User: How does a small protein grip a patch of strands and loops where charged and greasy side chains lie close together? The target is a quercetin dioxygenase-like cupin family protein from Paracandidimonas soli.

Target sequence: MKSISKLLGILGLAALVPLAQAYDSSKGDFLLQADQLQWEASAKTQRQLVHEDSAYRVKTVRLRIPPNTDLPPHGVKNGYFIATVISGTLQVGFGKTFEDGGLKTLPPGGVFSHPDSQEHYARTGAEPVVLQVTIIEGEKPEQRHAH

Starting minibinder: MAELQAVVAGIPDPEARRQRRQPVDFAREKVRRNPGSLSKASSDALTGFGVVDLFVDVMQSTFDELERISNELIAQ

In silico complex, binder last:
Amino acid sequence: MKSISKLLGILGLAALVPLAQAYDSSKGDFLLQADQLQWEASAKTQRQLVHEDSAYRVKTVRLRIPPNTDLPPHGVKNGYFIATVISGTLQVGFGKTFEDGGLKTLPPGGVFSHPDSQEHYARTGAEPVVLQVTIIEGEKPEQRHAH
Amino acid sequence: MAELQAVVAGIPDPEARRQRRQPVDFAREKVRRNPGSLSKASSDALTGFGVVDLFVDVMQSTFDELERISNELIAQ
């Protein structure tokens, strides 16, 4: 006497799980829940693309900056940005030379920007900082419409 | 950190190379001031590279290329 082998033809329903489609504004309306973001966890740089549109030359990203990190002066070289602190507390200073005395504390909900003629530098303390940054690229000079 | 310096040196466009070199130079100065900081400074250089890459040339930045560079550095 032997038990009949079970034949299992179980079809998984997980194939219908919607993937995040937040990266392509050409598909119309956009809504993304925070738990639908896909972190690129394989590297030390933690950048999460939230949304982009090549026609408007814009990207929105989330950045995770590790604890105890200093970022050198940087900024958009042709365009504009707006940064919002999502979590953690960022120290941010404006200028092209990192100066400890120029750092200002920016808790969650804080926002900063500067013109593309300026740069900023930053520091994190004991906790990581998550920023959301929207960056808009200006037209390159050779691509501008001339009259 | 020497591996990241080599990757930056291999960037053919002089402007792209100069802009992405800043995080490496910043980290090297930290190590010069405190040699015991080498491991953290190396990690910070990679973080800064990714941030600068995004800001400097947003429409040319690709998450896949930066992850490839980072993975090559980790695999050593």

Model: It has to cover nonpolar surface without stranding charges away from water. Every structure and binding outcome here is computed, not measured. Each round is compared with the parent, the best design so far, and residues are the binder's unless marked as the target's.

User: What happens with Gly48 to Ser, Val52 to Ile, Val58 to Ala and Met59 to Glu?

Model: Predicted affinity is much higher, and this becomes the parent. The start has no reliable placement; now Ile52 rests on target His74, and Ser48 grazes target Asp70, Leu71 and Pro72. Ala58 and Glu59 make no lasting contact. Serine may steady the helix better than glycine, but no single change can take the credit.

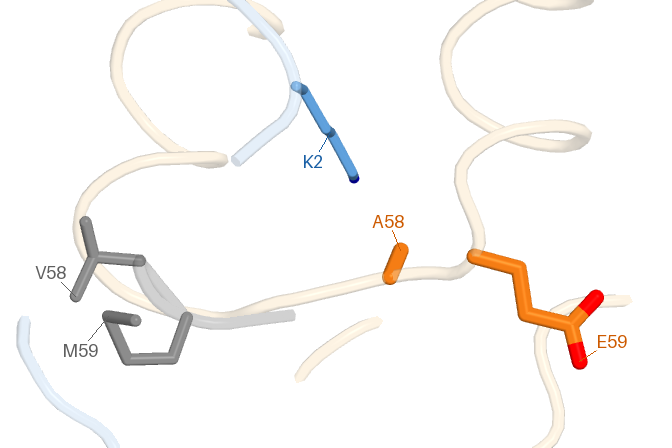
Met59 to Glu and Val58 to Ala near target Lys2, with the old binder laid onto the new pose, old side chains gray, new ones orange and target residues blue. Only one of the repeated predictions is pictured each time, with dashes for its possible hydrogen bonds; a bond that most other predictions lack is treated as absent in the text.

User: And Leu46 to Phe?

Model: Predicted affinity is much lower. Leucine lies against target Ala43 and Lys44, whereas phenylalanine keeps only Lys44. Although Ser48 settles onto target Pro72, the rigid ring probably fits this spot poorly.

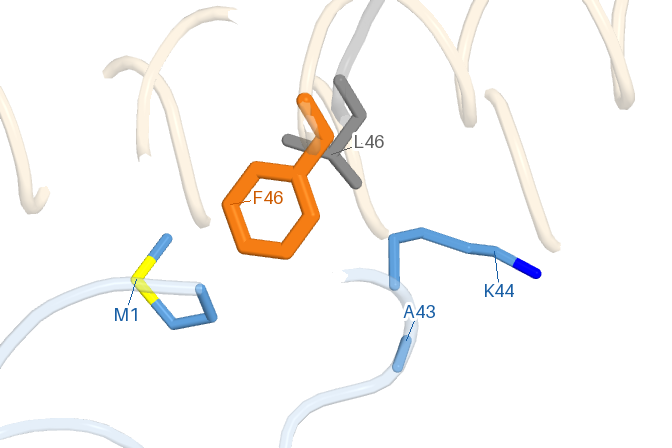
Leu46 to Phe beside target Met1, Ala43 and Lys44.

User: What about Gln5 to Glu?

Model: It gives higher predicted affinity and is carried forward. Neither side chain, in the first helix, holds on to the target, so contacts don't explain the gain.

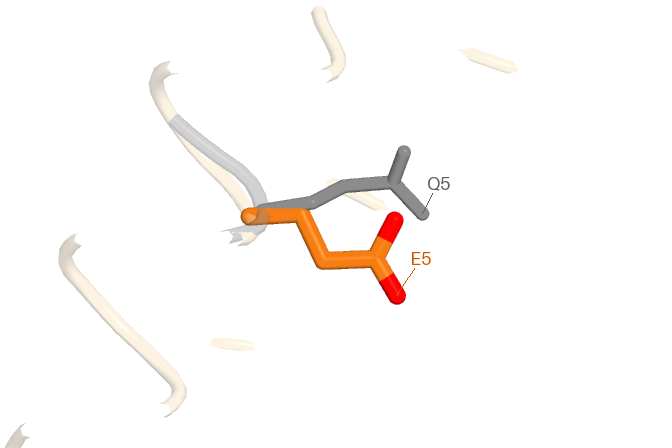
Gln5 to Glu, with no target residue close enough to draw.

User: Asp13 to Trp, Pro23 to Ala, Asp44 to Glu and Gly50 to His?

Model: Predicted affinity is about the same, so the parent stays. Trp13 gives up a salt bridge to target Lys77, Ala23 loosens from target Pro72, and Glu44 keeps aspartate's contacts. His50 gains a hydrogen bond to target Arg47, while Leu46 loses its packing. Gains and losses may cancel.

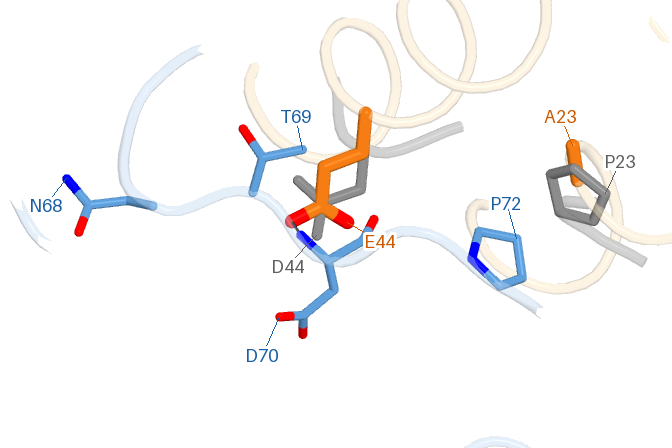
Asp44 to Glu and Pro23 to Ala by target Asn68, Thr69, Asp70 and Pro72.

User: How do Arg33 to Glu and Ala58 back to Val fare?

Model: Predicted affinity is higher, and both join the parent. Neither the second-helix position 33 nor the loop position 58 has a steady target contact, before or after, leaving the gain unexplained.

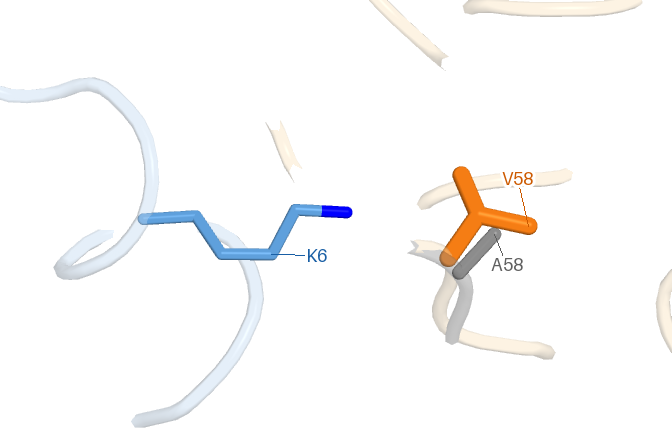
Ala58 to Val near target Lys6.

User: Leu46 to Arg, Asp53 to Lys, Glu59 to Asp and Asp64 to Leu?

Model: Predicted affinity falls sharply, and no reliable placement remains. In the parent, Asp53 pairs with target Arg47 and Leu46 sits by target Lys44, so both replacements would put positive charge near positive charge. Repulsion is plausible, though the two changes away from the interface could contribute.

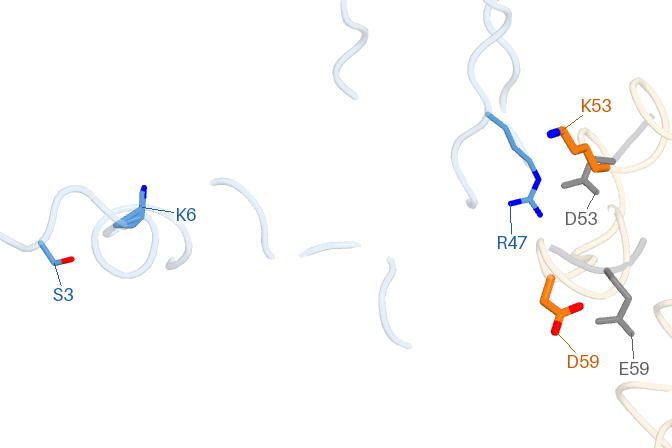
Asp53 to Lys and Glu59 to Asp with target Ser3, Lys6 and Arg47.

User: What of Arg18 to Pro and Phe26 to Gln?

Model: The pair has far lower predicted affinity, with no trustworthy pose. The parent's Arg18 forms a salt bridge with target Glu119, and Phe26 covers target Asp70, Pro72 and Phe98. Proline removes the charge and may disrupt the second helix, while glutamine lacks the aromatic face. Either could be responsible.

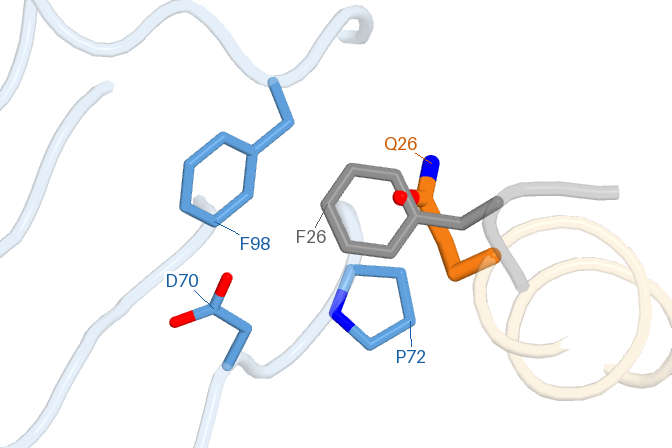
Phe26 to Gln at target Asp70, Pro72 and Phe98.

User: Ser48 to Val with Phe63 to Trp?

Model: Predicted affinity is much lower. Both light contacts become firmer, Val48 on target Leu71 and Pro72, and Trp63 on target Lys44. However, Gln22 loses its hydrogen bond to target Glu119, and Phe26 leaves target Phe98. The added bulk may push the second helix out of position.

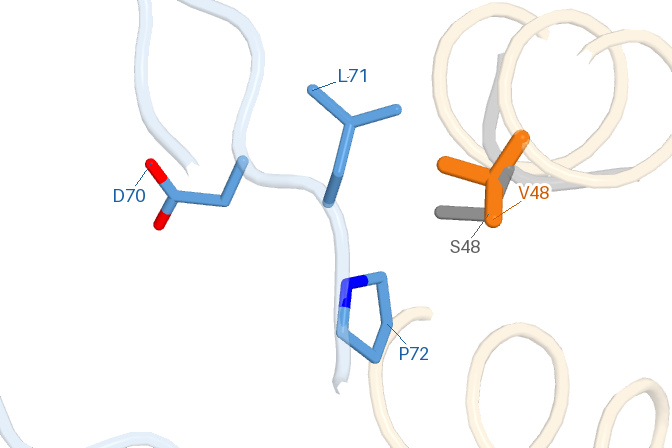
Ser48 to Val against target Asp70, Leu71 and Pro72.

User: And Leu54 to Glu with Gln60 to Val?

Model: These leave predicted affinity far lower. Leu54 nestles against target Arg47, Val61 and Leu63, and its backbone hydrogen-bonds to target Lys59. Glutamate makes salt bridges to that arginine and lysine but abandons the greasy pair, probably a poor trade. Position 60 stays off the target, though it may matter indirectly.

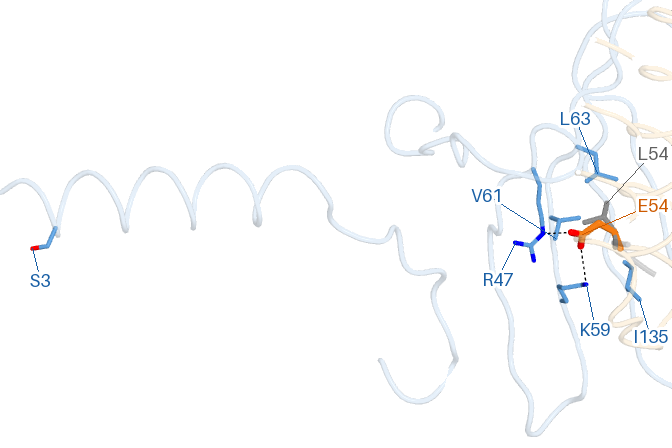
Leu54 to Glu among target Arg47, Lys59, Val61, Leu63 and Ile135.

User: Val51 to Thr and Asp57 to Glu?

Model: Predicted affinity is lower. Valine touches target Leu71 and His74; threonine keeps only the histidine, perhaps because a hydroxyl suits leucine less than a methyl does. Glu57 loses a faint contact with target Lys2, and Asp53's salt bridge also goes.

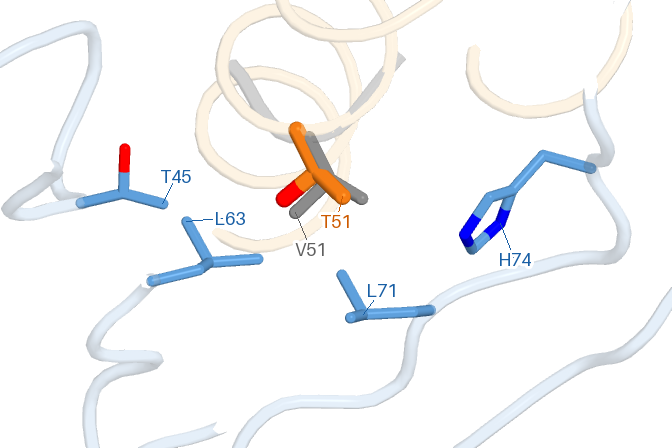
Val51 to Thr near target Thr45, Leu63, Leu71 and His74.

User: What follows from Phe26 to His, Asp44 to Met, Gln60 to Trp and Glu67 to Tyr?

Model: A large drop in predicted affinity. The smaller, polar His26 loses target Phe98 and only skims target Asp70 and Pro72. Met44 avoids a like-charge pairing with target Asp70 but forfeits the hydrogen bond to its backbone. Trp60 has no steady partner, and Tyr67's packing on target Ala43 and Lys44 apparently cannot compensate, with Gln22 and Lys40 also losing hydrogen bonds.

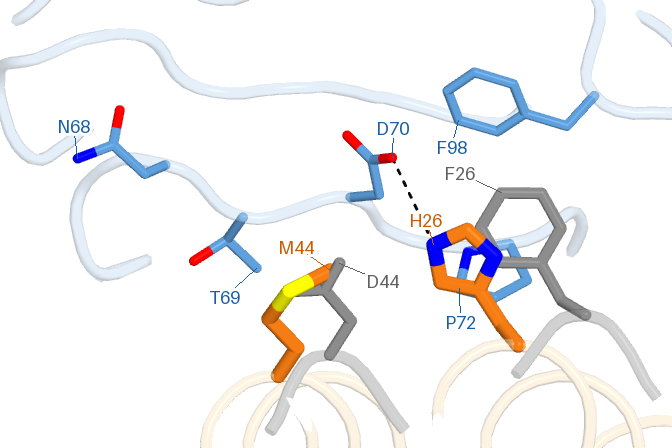
Asp44 to Met and Phe26 to His with target Thr69, Asp70, Pro72 and Phe98.

User: Lys30 to Arg and Gln60 to Ile?

Model: Predicted affinity is far lower, and the placement becomes uncertain. The parent's Lys30 only brushes target Asp70, and Gln60 has no steady contact, so the interface offers no clear reason.

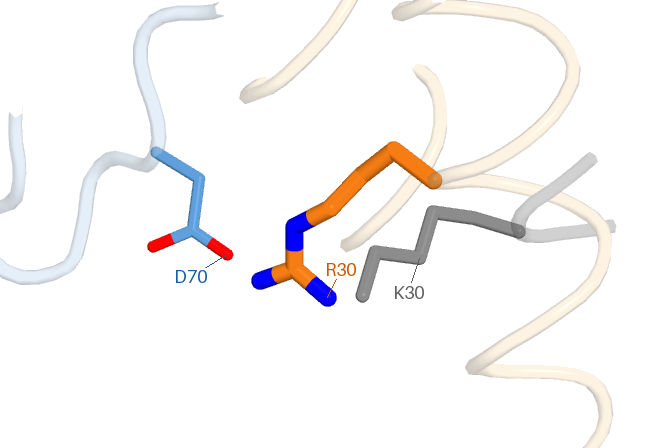
Lys30 to Arg near target Asp70, with the variant laid onto the parent's pose.

User: What about Lys30 to Arg alone?

Model: Predicted affinity is essentially unchanged, and the parent stays. Arginine forms a salt bridge with target Asp70 but nears target Arg123, which may offset it. This implicates Ile60, alone or with Arg30, in the previous loss, perhaps because a beta-branched residue disturbs the fourth helix.

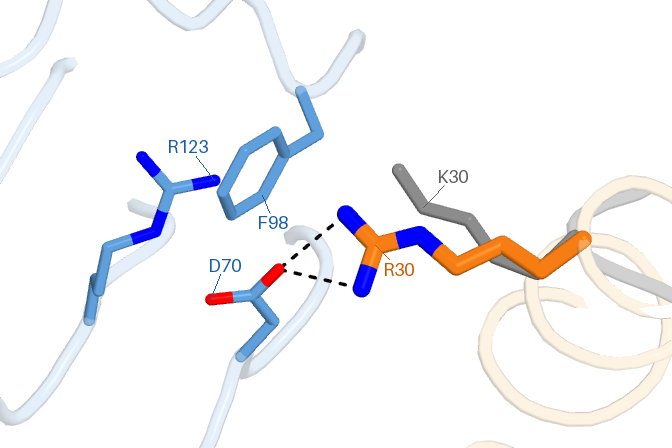
Lys30 to Arg with target Asp70, Phe98 and Arg123.

User: Lys40 to Met and Leu46 to Glu?

Model: Together they make predicted affinity much lower, leaving no dependable pose. Methionine cannot make Lys40's hydrogen bond to the backbone of target Asn68, and glutamate puts a charge where leucine meets target Ala43 and Lys44. Their shares cannot be separated.

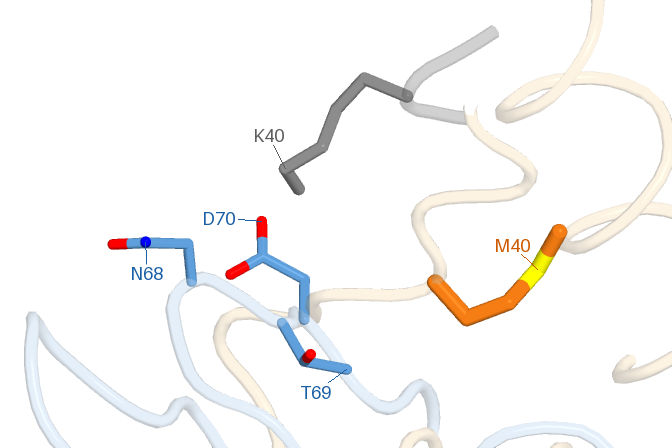
Lys40 to Met by target Asn68, Thr69 and Asp70, with the variant laid onto the parent's pose.

User: How about Gln19 to Phe and Phe26 to Met?

Model: Predicted affinity is lower. Phe19 spreads over target His74, Gly75 and Glu119 but cannot make glutamine's hydrogen bond to that glycine's backbone. Met26 keeps target Pro72 and Phe98 while losing target Asp70, and Gln22's bond to target Glu119 disappears. Greasy contact seems a poor substitute for these polar links.

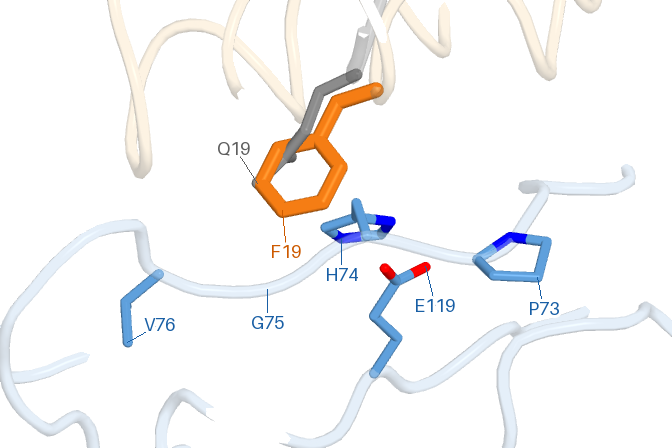
Gln19 to Phe at target Pro73, His74, Gly75 and Glu119.

User: Gln22 to Arg, Ser48 to Ala, Val56 to Leu and Phe63 to Leu?

Model: Predicted affinity ends up much lower. Arg22 keeps the hydrogen bond to target Pro73's backbone and makes a salt bridge with target Glu119, while Ala48 rests on target Pro72. Leu56 and Leu63 lose slight contacts, Gln19 loses its hydrogen bond, and Pro23 leaves target Pro72. The second helix may shift, but no one change is clearly responsible.

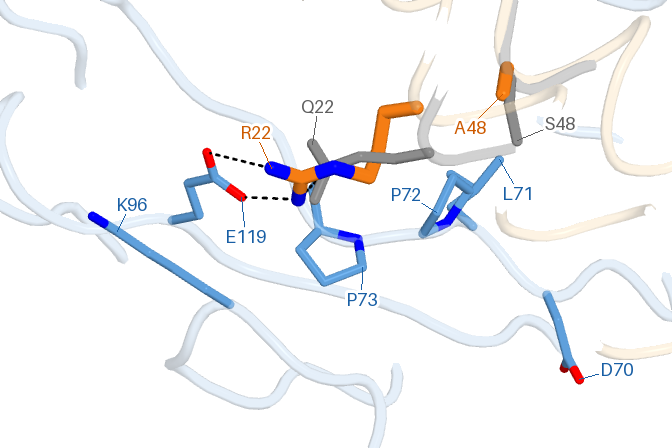
Gln22 to Arg and Ser48 to Ala with target Leu71, Pro72, Pro73 and Glu119.

User: Asp44 to Glu and Glu59 to Asp?

Model: Despite the conserved charges, predicted affinity is lower. Glu44 keeps the backbone hydrogen bond to target Asp70 but no longer packs against it, and position 59 remains off the target. Val51 loses target Leu71 and Phe55 loses target Val133, hinting that the third helix moves. Glu44 appeared earlier without a net loss, so it cannot simply be blamed.

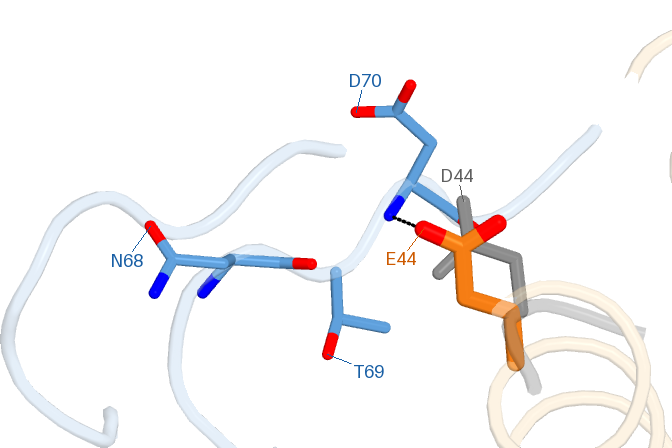
Asp44 to Glu beside target Asn68, Thr69 and Asp70.

User: Phe26 to Met, Lys30 to Tyr, Phe55 to Met and Glu67 to Lys?

Model: Predicted affinity is far lower. Phe55 fills a largely greasy hollow; methionine keeps target Gly75, Val76 and Phe81 but loses target His74, Val133 and Ile135. Met26 retains only target Pro72, Tyr30 has no steady contact, and Lys67 grazes target Ser42. Losing both rings is the likeliest cause, though neither is isolated.

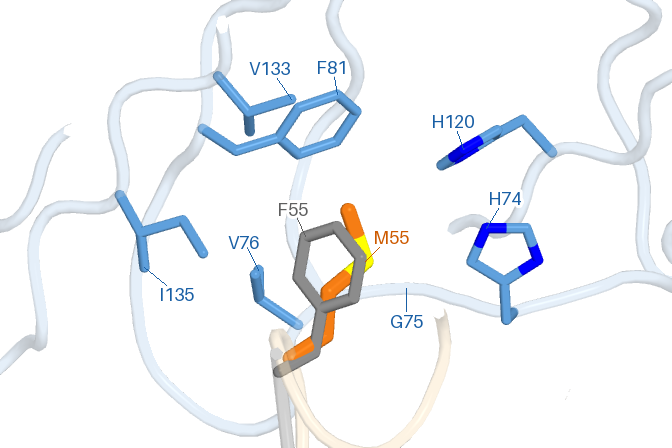
Phe55 to Met among target His74, Val76, Phe81, Val133 and Ile135.

User: Which design is best overall, and what does this target want?

Model: The parent from round five, with a confidently modelled interface and far higher predicted affinity than the start. It carries Glu5, Glu33, Ser48, Ile52 and Glu59.

Its sequence: MAELEAVVAGIPDPEARRQRRQPVDFAREKVRENPGSLSKASSDALTSFGVIDLFVDVEQSTFDELERISNELIAQ

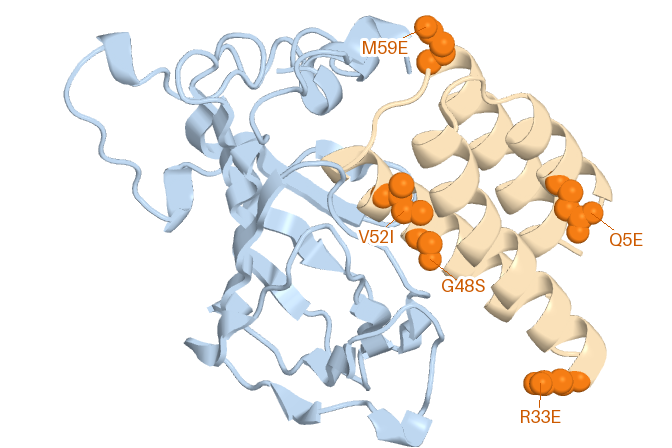
The whole final complex, target pale blue and binder pale orange, with side chains that differ from the start as orange spheres.

The predictions favor an interface carried by the second and third helices. They point to aromatic rings at Phe55, in the hollow by target Phe81, Val133 and Ile135, and at Phe26, over target Pro72 and Phe98. Aliphatic side chains suit Leu46 by target Ala43, Val51 on target Leu71, and Leu54 on target Val61 and Leu63.

Around these, they favor Gln19, Gln22, Lys40 and Asp44 hydrogen-bonding to the target's backbone, Arg18 pairing with target Glu119, and Asp53 with target Arg47. They disfavor a ring or charge at 46, trading greasy packing for salt bridges, and hydrophobic replacements for Gln60. Most of these preferences come from combined changes and remain tentative, and the gains from changes outside the interface remain unexplained.